Tuning a nanobody against a probable guanylyltransferase

A lone phenylalanine, set in a glycine-rich loop, was the only aromatic residue at a site of mixed hydrophobic and charged side chains. The site belonged to our target, a probable molybdenum cofactor guanylyltransferase from Halalkaliarchaeum.

Target sequence: MERSCGGEPPGDVVVESILLAGGFSRRFGDREKLTAAVAGEPMVRRVARTVEPLSRRLVVSCRRAQREELAAALGATDGAKRDVPVSFAFDDRPDGGPLAGLASSVDEIGDDADATFVLGGDFPLVRTATVETLLTALGGEFGDREPVDAAVPSVDGRLQPLCAACRTDALRAAVTAVETPHNRAMLSVFDPLSVRTIPADQLPGGDSSFRNVNTPADLQEITGRIESETPDTPAGAKQ

Starting nanobody: QVQLQESGGGLVQAGGSLRLSCAASGNTYRSIIRGWYRQAPGKEREFVAAIGYVGVTIYADSVKGRFTISRDNAKNTVYLQMNSLKPEDTAVYYCASWFRKYWGQGTQVTVSS

Here is the predicted structure of the unmutated complex.
Amino acid sequence: MERSCGGEPPGDVVVESILLAGGFSRRFGDREKLTAAVAGEPMVRRVARTVEPLSRRLVVSCRRAQREELAAALGATDGAKRDVPVSFAFDDRPDGGPLAGLASSVDEIGDDADATFVLGGDFPLVRTATVETLLTALGGEFGDREPVDAAVPSVDGRLQPLCAACRTDALRAAVTAVETPHNRAMLSVFDPLSVRTIPADQLPGGDSSFRNVNTPADLQEITGRIESETPDTPAGAKQ
Amino acid sequence: QVQLQESGGGLVQAGGSLRLSCAASGNTYRSIIRGWYRQAPGKEREFVAAIGYVGVTIYADSVKGRFTISRDNAKNTVYLQMNSLKPEDTAVYYCASWFRKYWGQGTQVTVSS
Repeated sequence: MERSCGGEPPGDVVVESILLAGGFSRRFGDREKLTAAVAGEPMVRRVARTVEPLSRRLVVSCRRAQREELAAALGATDGAKRDVPVSFAFDDRPDGGPLAGLASSVDEIGDDADATFVLGGDFPLVRTATVETLLTALGGEFGDREPVDAAVPSVDGRLQPLCAACRTDALRAAVTAVETPHNRAMLSVFDPLSVRTIPADQLPGGDSSFRNVNTPADLQEITGRIESETPDTPAGAKQ
Repeated sequence: QVQLQESGGGLVQAGGSLRLSCAASGNTYRSIIRGWYRQAPGKEREFVAAIGYVGVTIYADSVKGRFTISRDNAKNTVYLQMNSLKPEDTAVYYCASWFRKYWGQGTQVTVSS
């Protein structure tokens, strides 16, 4: 790209988010797990609402066969009005992993987005405050720390690459450098990046925020956790 | 372009309070993170506090318990309530956007002993 004659960036720091939704739900029976209900709503809708307050737009990475069902669950059908627009990026390779989904999505992120947040569609316990904390960690505002290319949580020393704040230009370059993304683990995209690792116990919601859903039993357990944390309306709360 | 305008600085006696405001205008999308920095004469600019769009706050150790950062998203304005002021808080206070991409012109705070 040529040096811009328009000068400075068009506005404040802009975040766009990628929702990685392209799994086959192999351990979830014959259903699409991302549209299964969690506490009364499709799981993918709950996850999308986690990033939407901080996002100019949401790119959903999925297989073409999933598009119609995911769009309905997200309220993103043709003609629908949304505060945060949704677009879809497709990866139909049968053995593709999340890095292949990321590779198909990164070109949909706007050239003027300063940061990209990447979140797996099956992480319904991640909190918006966690997303914001990770985004804040990119800029080095905490003391005299230098900016980094990515901020990634860890649970028991294991990086959580499906919940990551990234500088957009660094992420795009790292993803573009991968020759065969369908053969590579998601974590490998971080190899050329400067990464700030944040222990999950220092993040809102702690370690349990990064529990994902793979089976119907996972869904049932996580739904029960969410419902137990939500106060019931008191039946006799009257004057 | 984003423009940041600080206000509320002035002269105050030690132990007193001031409230700084930073109003943002121009092409501001949600203004995800805003921060306050300060610079005393002859010293490097240092971080004071930051607040995110959904209310995540961060404070420098030197101001914890005395300063409170807040924001009004409808007015695109961030506030710094400064209590229990000390002479060492004397500085020019700058509002900054995330990544320090944009800076205000600064507002002087002077705390007399």

All interfaces and changes in binding were computed by a model, not measured. Numbering ran sequentially along each chain, with no antibody scheme. Each mutant was made from the best nanobody so far, the reference, and compared with it.

The first mutant combined Tyr29Leu, Arg34Tyr and Gly55Leu. In CDR1, Tyr29 had hydrogen-bonded to the target backbone at Ser55 and Arg56, and Arg34 had a salt bridge to target Asp12. Gly55 in CDR2 had grazed target Glu132. Predicted affinity decreased sharply, and the model could not place the nanobody reliably. Losing two polar anchors was a plausible cause.

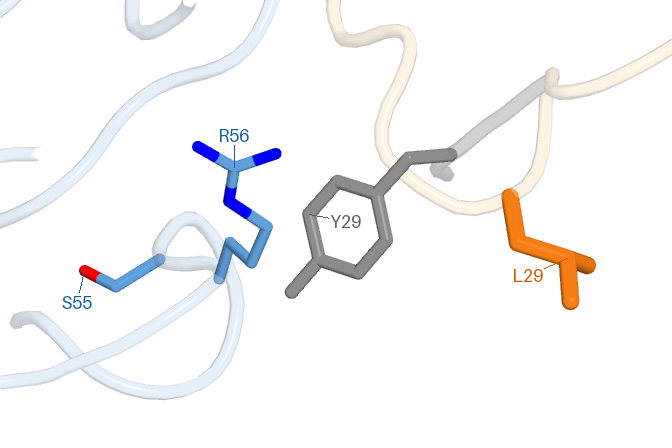
Tyr29Leu is shown by target Ser55 and Arg56, with the old side chain gray, the new one orange and target residues blue. Each close-up shows one of several predicted models, with close polar atoms joined by dashes; a bond that most other predictions lack is treated as absent in the text.

Val54Asp changed a CDR2 residue that rested on target Thr128 and Glu132. The result was a large decrease in predicted affinity, with no dependable pose. An acid placed beside that glutamate was probably repelled.

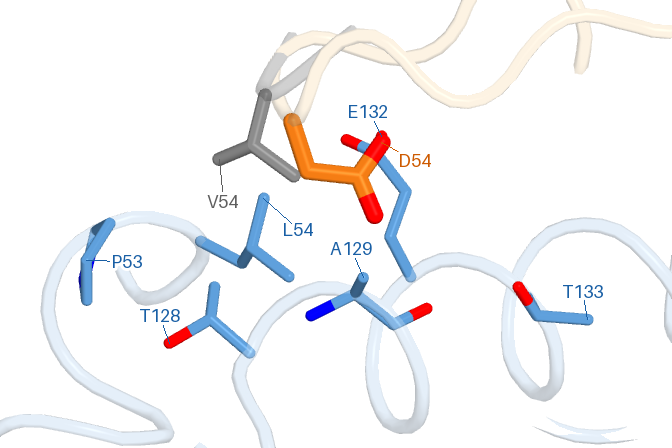
Val54Asp is shown near target Thr128 and Glu132.

Next came Arg30Glu in CDR1 with Tyr102Glu in CDR3. Both old residues had hydrogen-bonded to the target backbone, the arginine at Glu52 and Pro53, the tyrosine at Gly11. Predicted affinity decreased greatly, and the interface became uncertain. Glutamate side chains could not donate those bonds, and their charge likely suited this acidic site poorly.

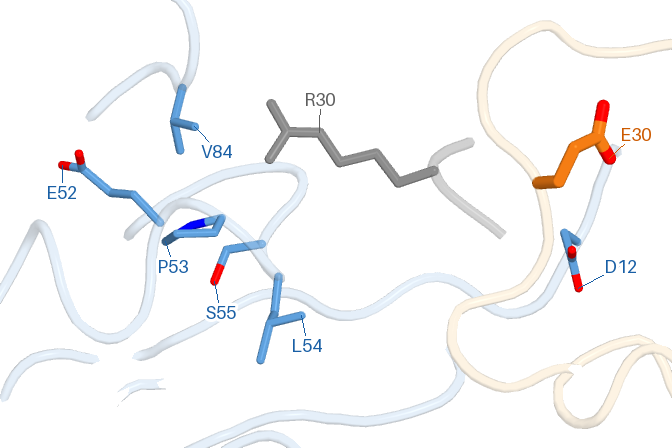
Arg30Glu is shown near target Glu52 and Pro53.

Ile32Val, Trp98Met and Phe99Lys were tried together. Ile32 in CDR1 had touched target Leu54. In CDR3, Trp98 had covered target Val13, Val15 and Leu135, and Phe99 had met target Val13, Leu138 and Gly139. A steep decrease in predicted affinity followed, without a credible pose. Smaller side chains and a new charge presumably matched this hydrophobic patch badly.

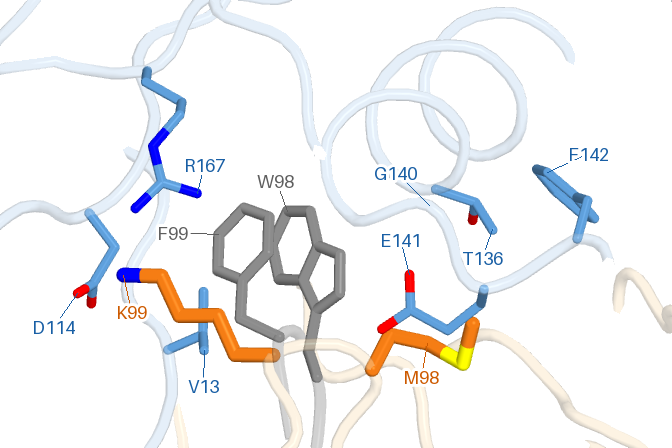
Phe99Lys and Trp98Met are shown with target Val13, Asp114 and Thr136.

Gly52Arg replaced a CDR2 glycine that only brushed target Glu132. Predicted affinity decreased markedly, and no trustworthy complex emerged. Despite the complementary charge, there may have been no room for arginine.

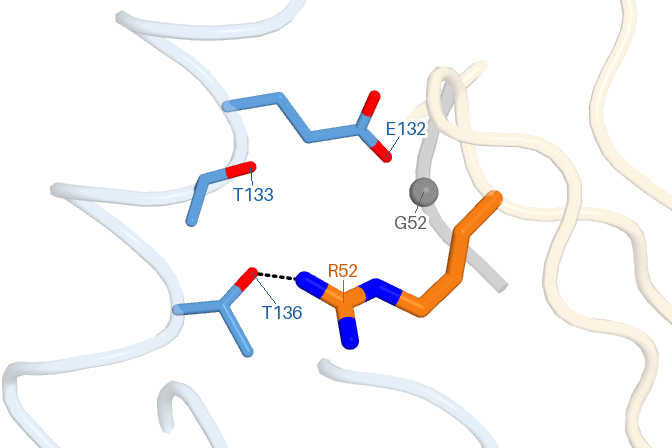
Gly52Arg is shown by target Glu132, Thr133 and Thr136.

Arg30Phe changed the arginine bonded to the backbone of target Glu52 and Pro53. Predicted affinity decreased. The ring lay against target Ser55 and Arg56, while binder Tyr29 lost its bond to that serine. Extra packing elsewhere apparently did not repay the missing hydrogen bonds.

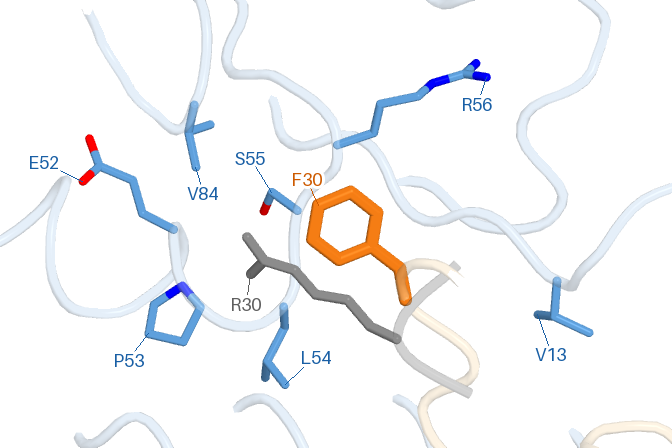
Arg30Phe is shown with target Glu52, Pro53, Ser55 and Arg56.

Ile58Gln was paired with Tyr102Asp. Ile58 in CDR2 had leaned on target Thr136 and Phe142, the lone phenylalanine, while binder Tyr102 had bonded to target Gly11. This mutant showed a large decrease in predicted affinity and could not be placed with confidence. Lost hydrophobic contact or added negative charge could have been responsible.

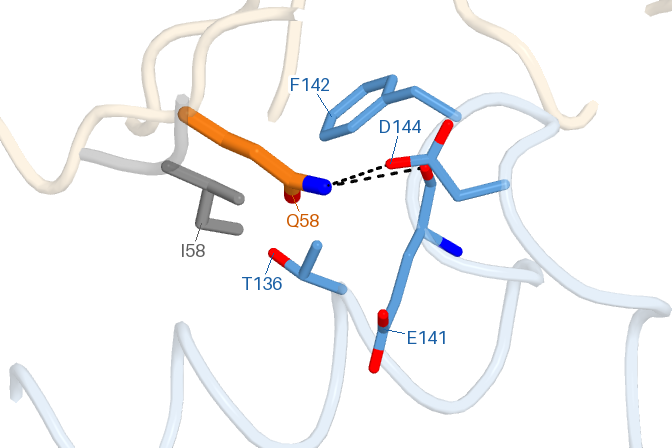
Ile58Gln is shown near target Thr136 and Phe142.

Ile32Met altered the CDR1 contact with target Leu54. Predicted affinity was essentially unchanged, so the starting design remained the reference. Methionine touched the same leucine, and binder Arg30 gained a salt bridge to target Asp83. One hydrophobic side chain seemed to stand in for the other.

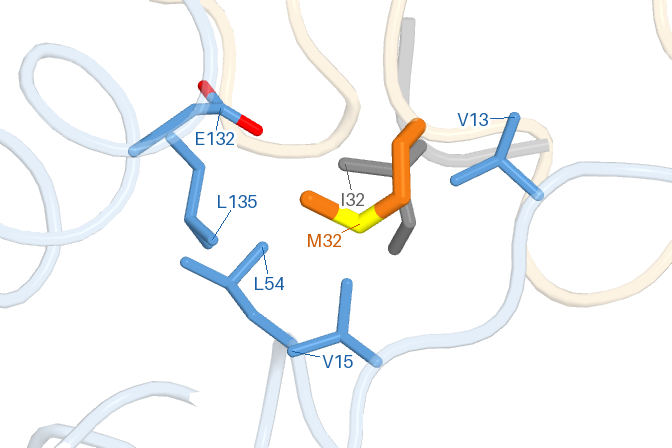
Ile32Met is shown with target Val15, Leu54 and Leu135.

Tyr53Arg replaced a CDR2 residue that lay on target Leu54 and bonded through its backbone to target Glu132. Predicted affinity increased, and this mutant became the reference. Arginine kept the backbone bond but not the packing. Elsewhere, binder Arg30 gained the bridge to target Asp83, while binder Tyr29 and Ser31 each lost a hydrogen bond. Positive charge near the glutamate may have helped, though the contacts alone did not explain the gain.

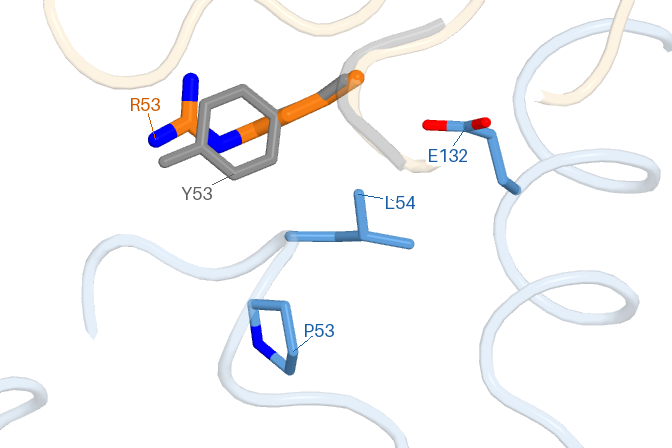
Tyr53Arg is shown with target Pro53, Leu54 and Glu132.

Val56Ala came with Ser97Pro. Val56 in CDR2 had sat against target Ala129 and Glu132, and Ser97 in CDR3 had scarcely reached target Asp12 and Glu141. Predicted affinity decreased steeply, leaving the pose in doubt. Alanine may have been too small, or proline may have distorted CDR3.

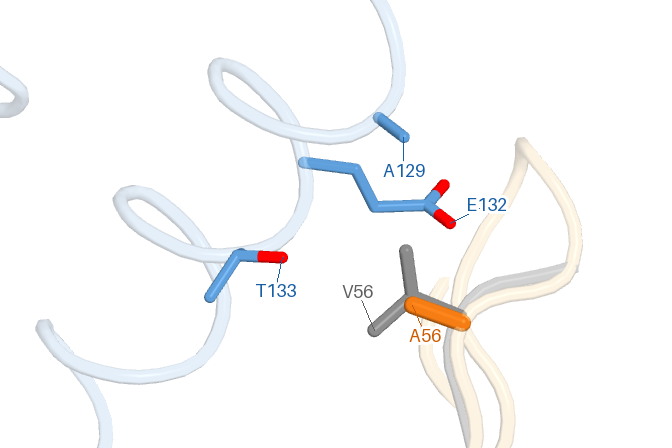
Val56Ala is shown by target Ala129 and Glu132.

Trp98Phe, Phe99Trp and Tyr102Arg all fell in CDR3. The first two positions had covered the patch around target Val13, Leu135 and Leu138, and the tyrosine had bonded to target Gly11. Together they decreased predicted affinity. Binder Phe98 stayed on the patch and Trp99 added a bond to the backbone of target Leu135, but the arginine made only glancing contacts. Losing the tyrosine, along with hydrogen bonds from binder Asn27 and Arg30, possibly outweighed the gains.

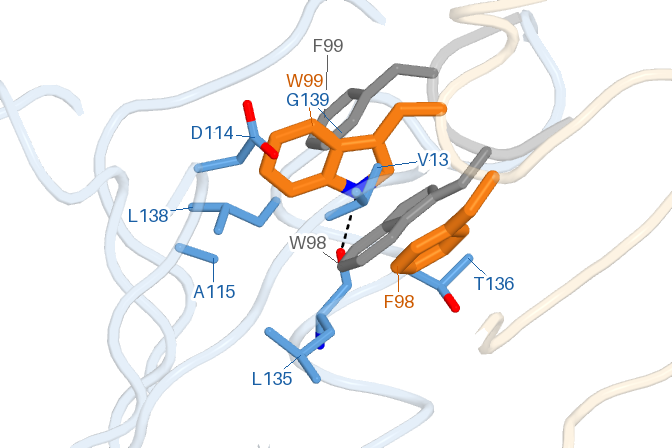
Phe99Trp and Trp98Phe are shown with target Val13, Leu135 and Leu138.

Another mutant joined Tyr29Phe, Trp98Phe and Lys101Arg. The tyrosine had touched target Arg56, and the tryptophan target Val13, Val15 and Leu135. The CDR3 lysine had bonded to the backbone of target Gly11 and paired with target Asp114. An increase in predicted affinity made this the reference. Binder Phe29 and Arg101 preserved those contacts, Phe98 traded target Val15 for Glu141, and binder Arg100 gained a bond to the backbone of target Gly139. These conservative swaps perhaps let CDR3 settle better, though none could be credited alone.

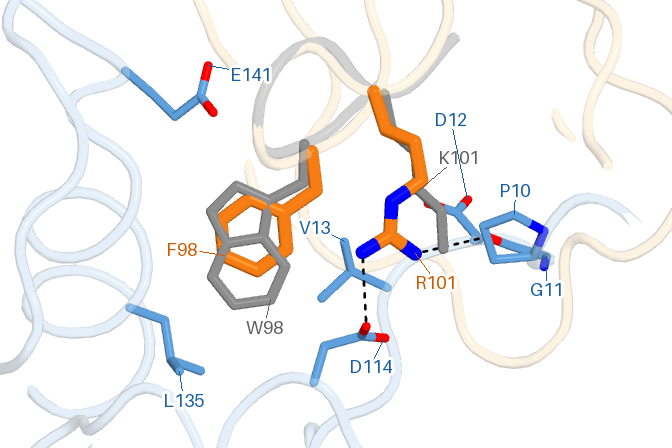
Trp98Phe and Lys101Arg are shown with target Val13, Asp114 and Leu135.

Asn27Leu and Arg100Lys followed. Asn27 in CDR1 had touched target Gly11 and shared a backbone hydrogen bond with target Asp12. Arg100 in CDR3 had bonded to the target backbone at Gly139, Gly140 and Arg145. Predicted affinity decreased greatly, with no reliable placement. Lysine probably could not reproduce arginine's spread of hydrogen bonds, although the leucine may also have hurt.

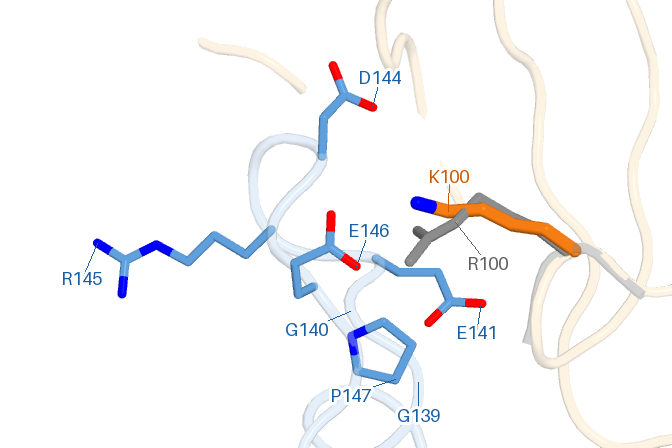
Arg100Lys is shown near target Gly139, Gly140 and Arg145.

Tyr102Arg was then tried alone, replacing a tyrosine now bonded to the backbone of target Pro10. Predicted affinity decreased sharply, and the pose became uncertain. This proline- and glycine-rich stretch seemed to prefer a ring to a charge, although the earlier mutant containing this swap had kept a pose.

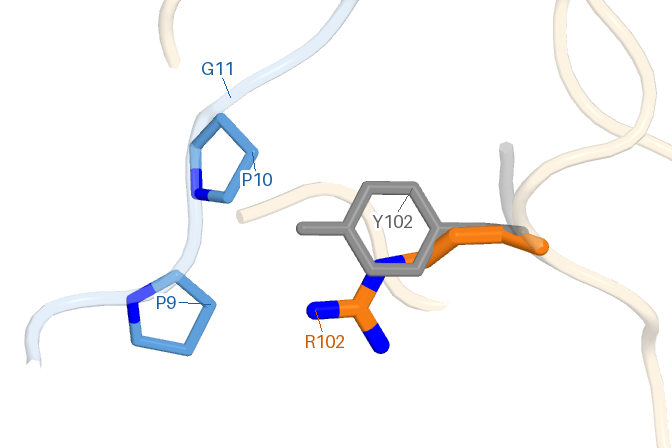
Tyr102Arg is shown by target Pro9, Pro10 and Gly11.

Val56Asn changed the valine lying against target Ala129 and Glu132. The decrease in predicted affinity was large, and no convincing complex was found. Together with the alanine mutant, this suggested that the target helix favored valine's nonpolar bulk.

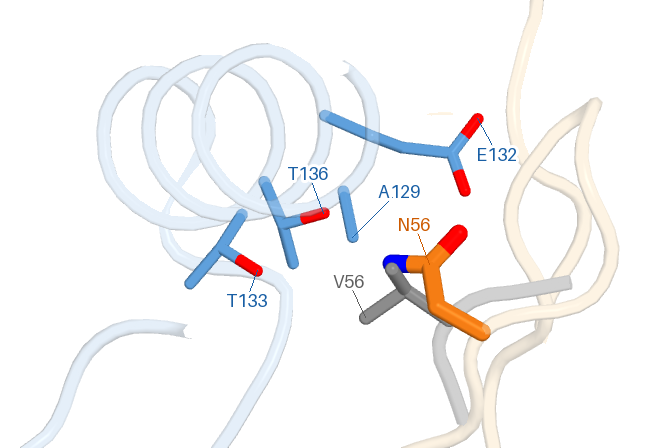
Val56Asn is shown near target Ala129, Glu132 and Thr133.

Ile33Val was combined with Phe99Trp. Ile33 in CDR1 had contacted target Leu135, Thr136 and Glu141, and binder Phe99 had met target Val13, Leu138, Gly139 and Arg167. Predicted affinity increased, and both swaps entered the reference. The pose shifted, leaving binder Val33 hardly in contact and Val54 off target Glu132. The tryptophan reached target Asp114 and Ala115 and bonded to the backbone of target Leu135. Its larger ring and NH donor may have helped, perhaps with valine making room, but neither swap was tested alone.

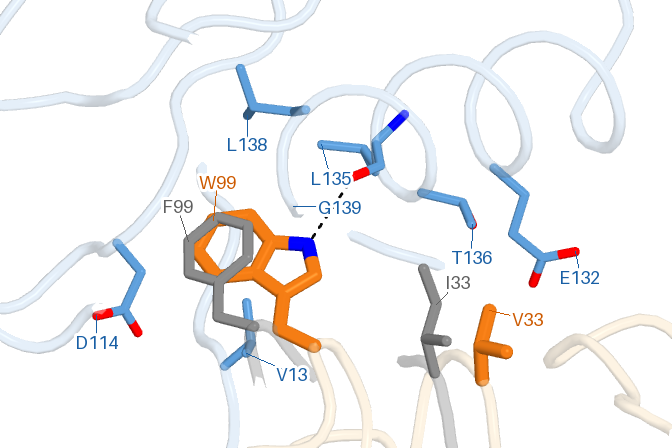
Phe99Trp and Ile33Val are shown with target Val13, Asp114, Leu135 and Thr136.

Tyr102Phe removed the hydroxyl from a ring that now simply rested on target Gly11. Predicted affinity held about level, and the reference kept its tyrosine. Phenylalanine lay against target Pro9 and Gly11, suggesting that the ring mattered more than the hydroxyl in this pose.

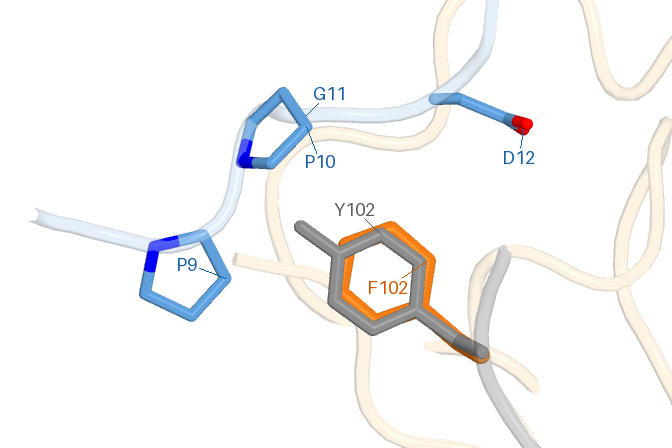
Tyr102Phe is shown by target Pro9 and Gly11.

The best design overall carried Tyr29Phe, Ile33Val, Tyr53Arg, Trp98Phe, Phe99Trp and Lys101Arg. Its predicted affinity had increased greatly over the start, and its interface was modelled with confidence.

Final nanobody: QVQLQESGGGLVQAGGSLRLSCAASGNTFRSIVRGWYRQAPGKEREFVAAIGRVGVTIYADSVKGRFTISRDNAKNTVYLQMNSLKPEDTAVYYCASFWRRYWGQGTQVTVSS

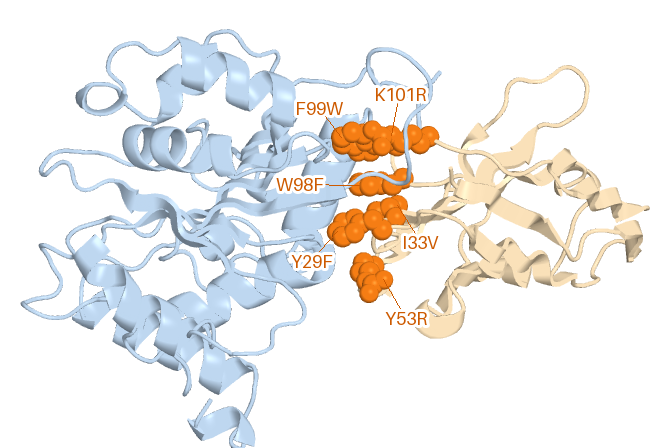
The whole final complex is shown with the target pale blue, the binder pale orange and the changed side chains as orange spheres.

What, then, did this target want? The predictions favored aromatics at binder positions 98 and 99, over target Val13, Leu135 and Leu138, with phenylalanine and tryptophan in the best combination. Around them, they favored hydrophobic side chains at binder position 32 against target Leu54 and at binder position 58 against target Phe142, along with rings at binder positions 29 and 102 and valines at 54 and 56.

They also favored arginine at the polar contacts. Binder Arg30, Arg34 and Arg101 paired with target Asp83, Asp12 and Asp114 respectively, binder Arg53 sat by target Glu132, and binder Arg100 held the backbone of the glycine-rich loop. The predictions argued against acid at binder position 54, a long side chain at 52, a polar one at 56, charge at 102, and giving up the hydrogen bonds at 30.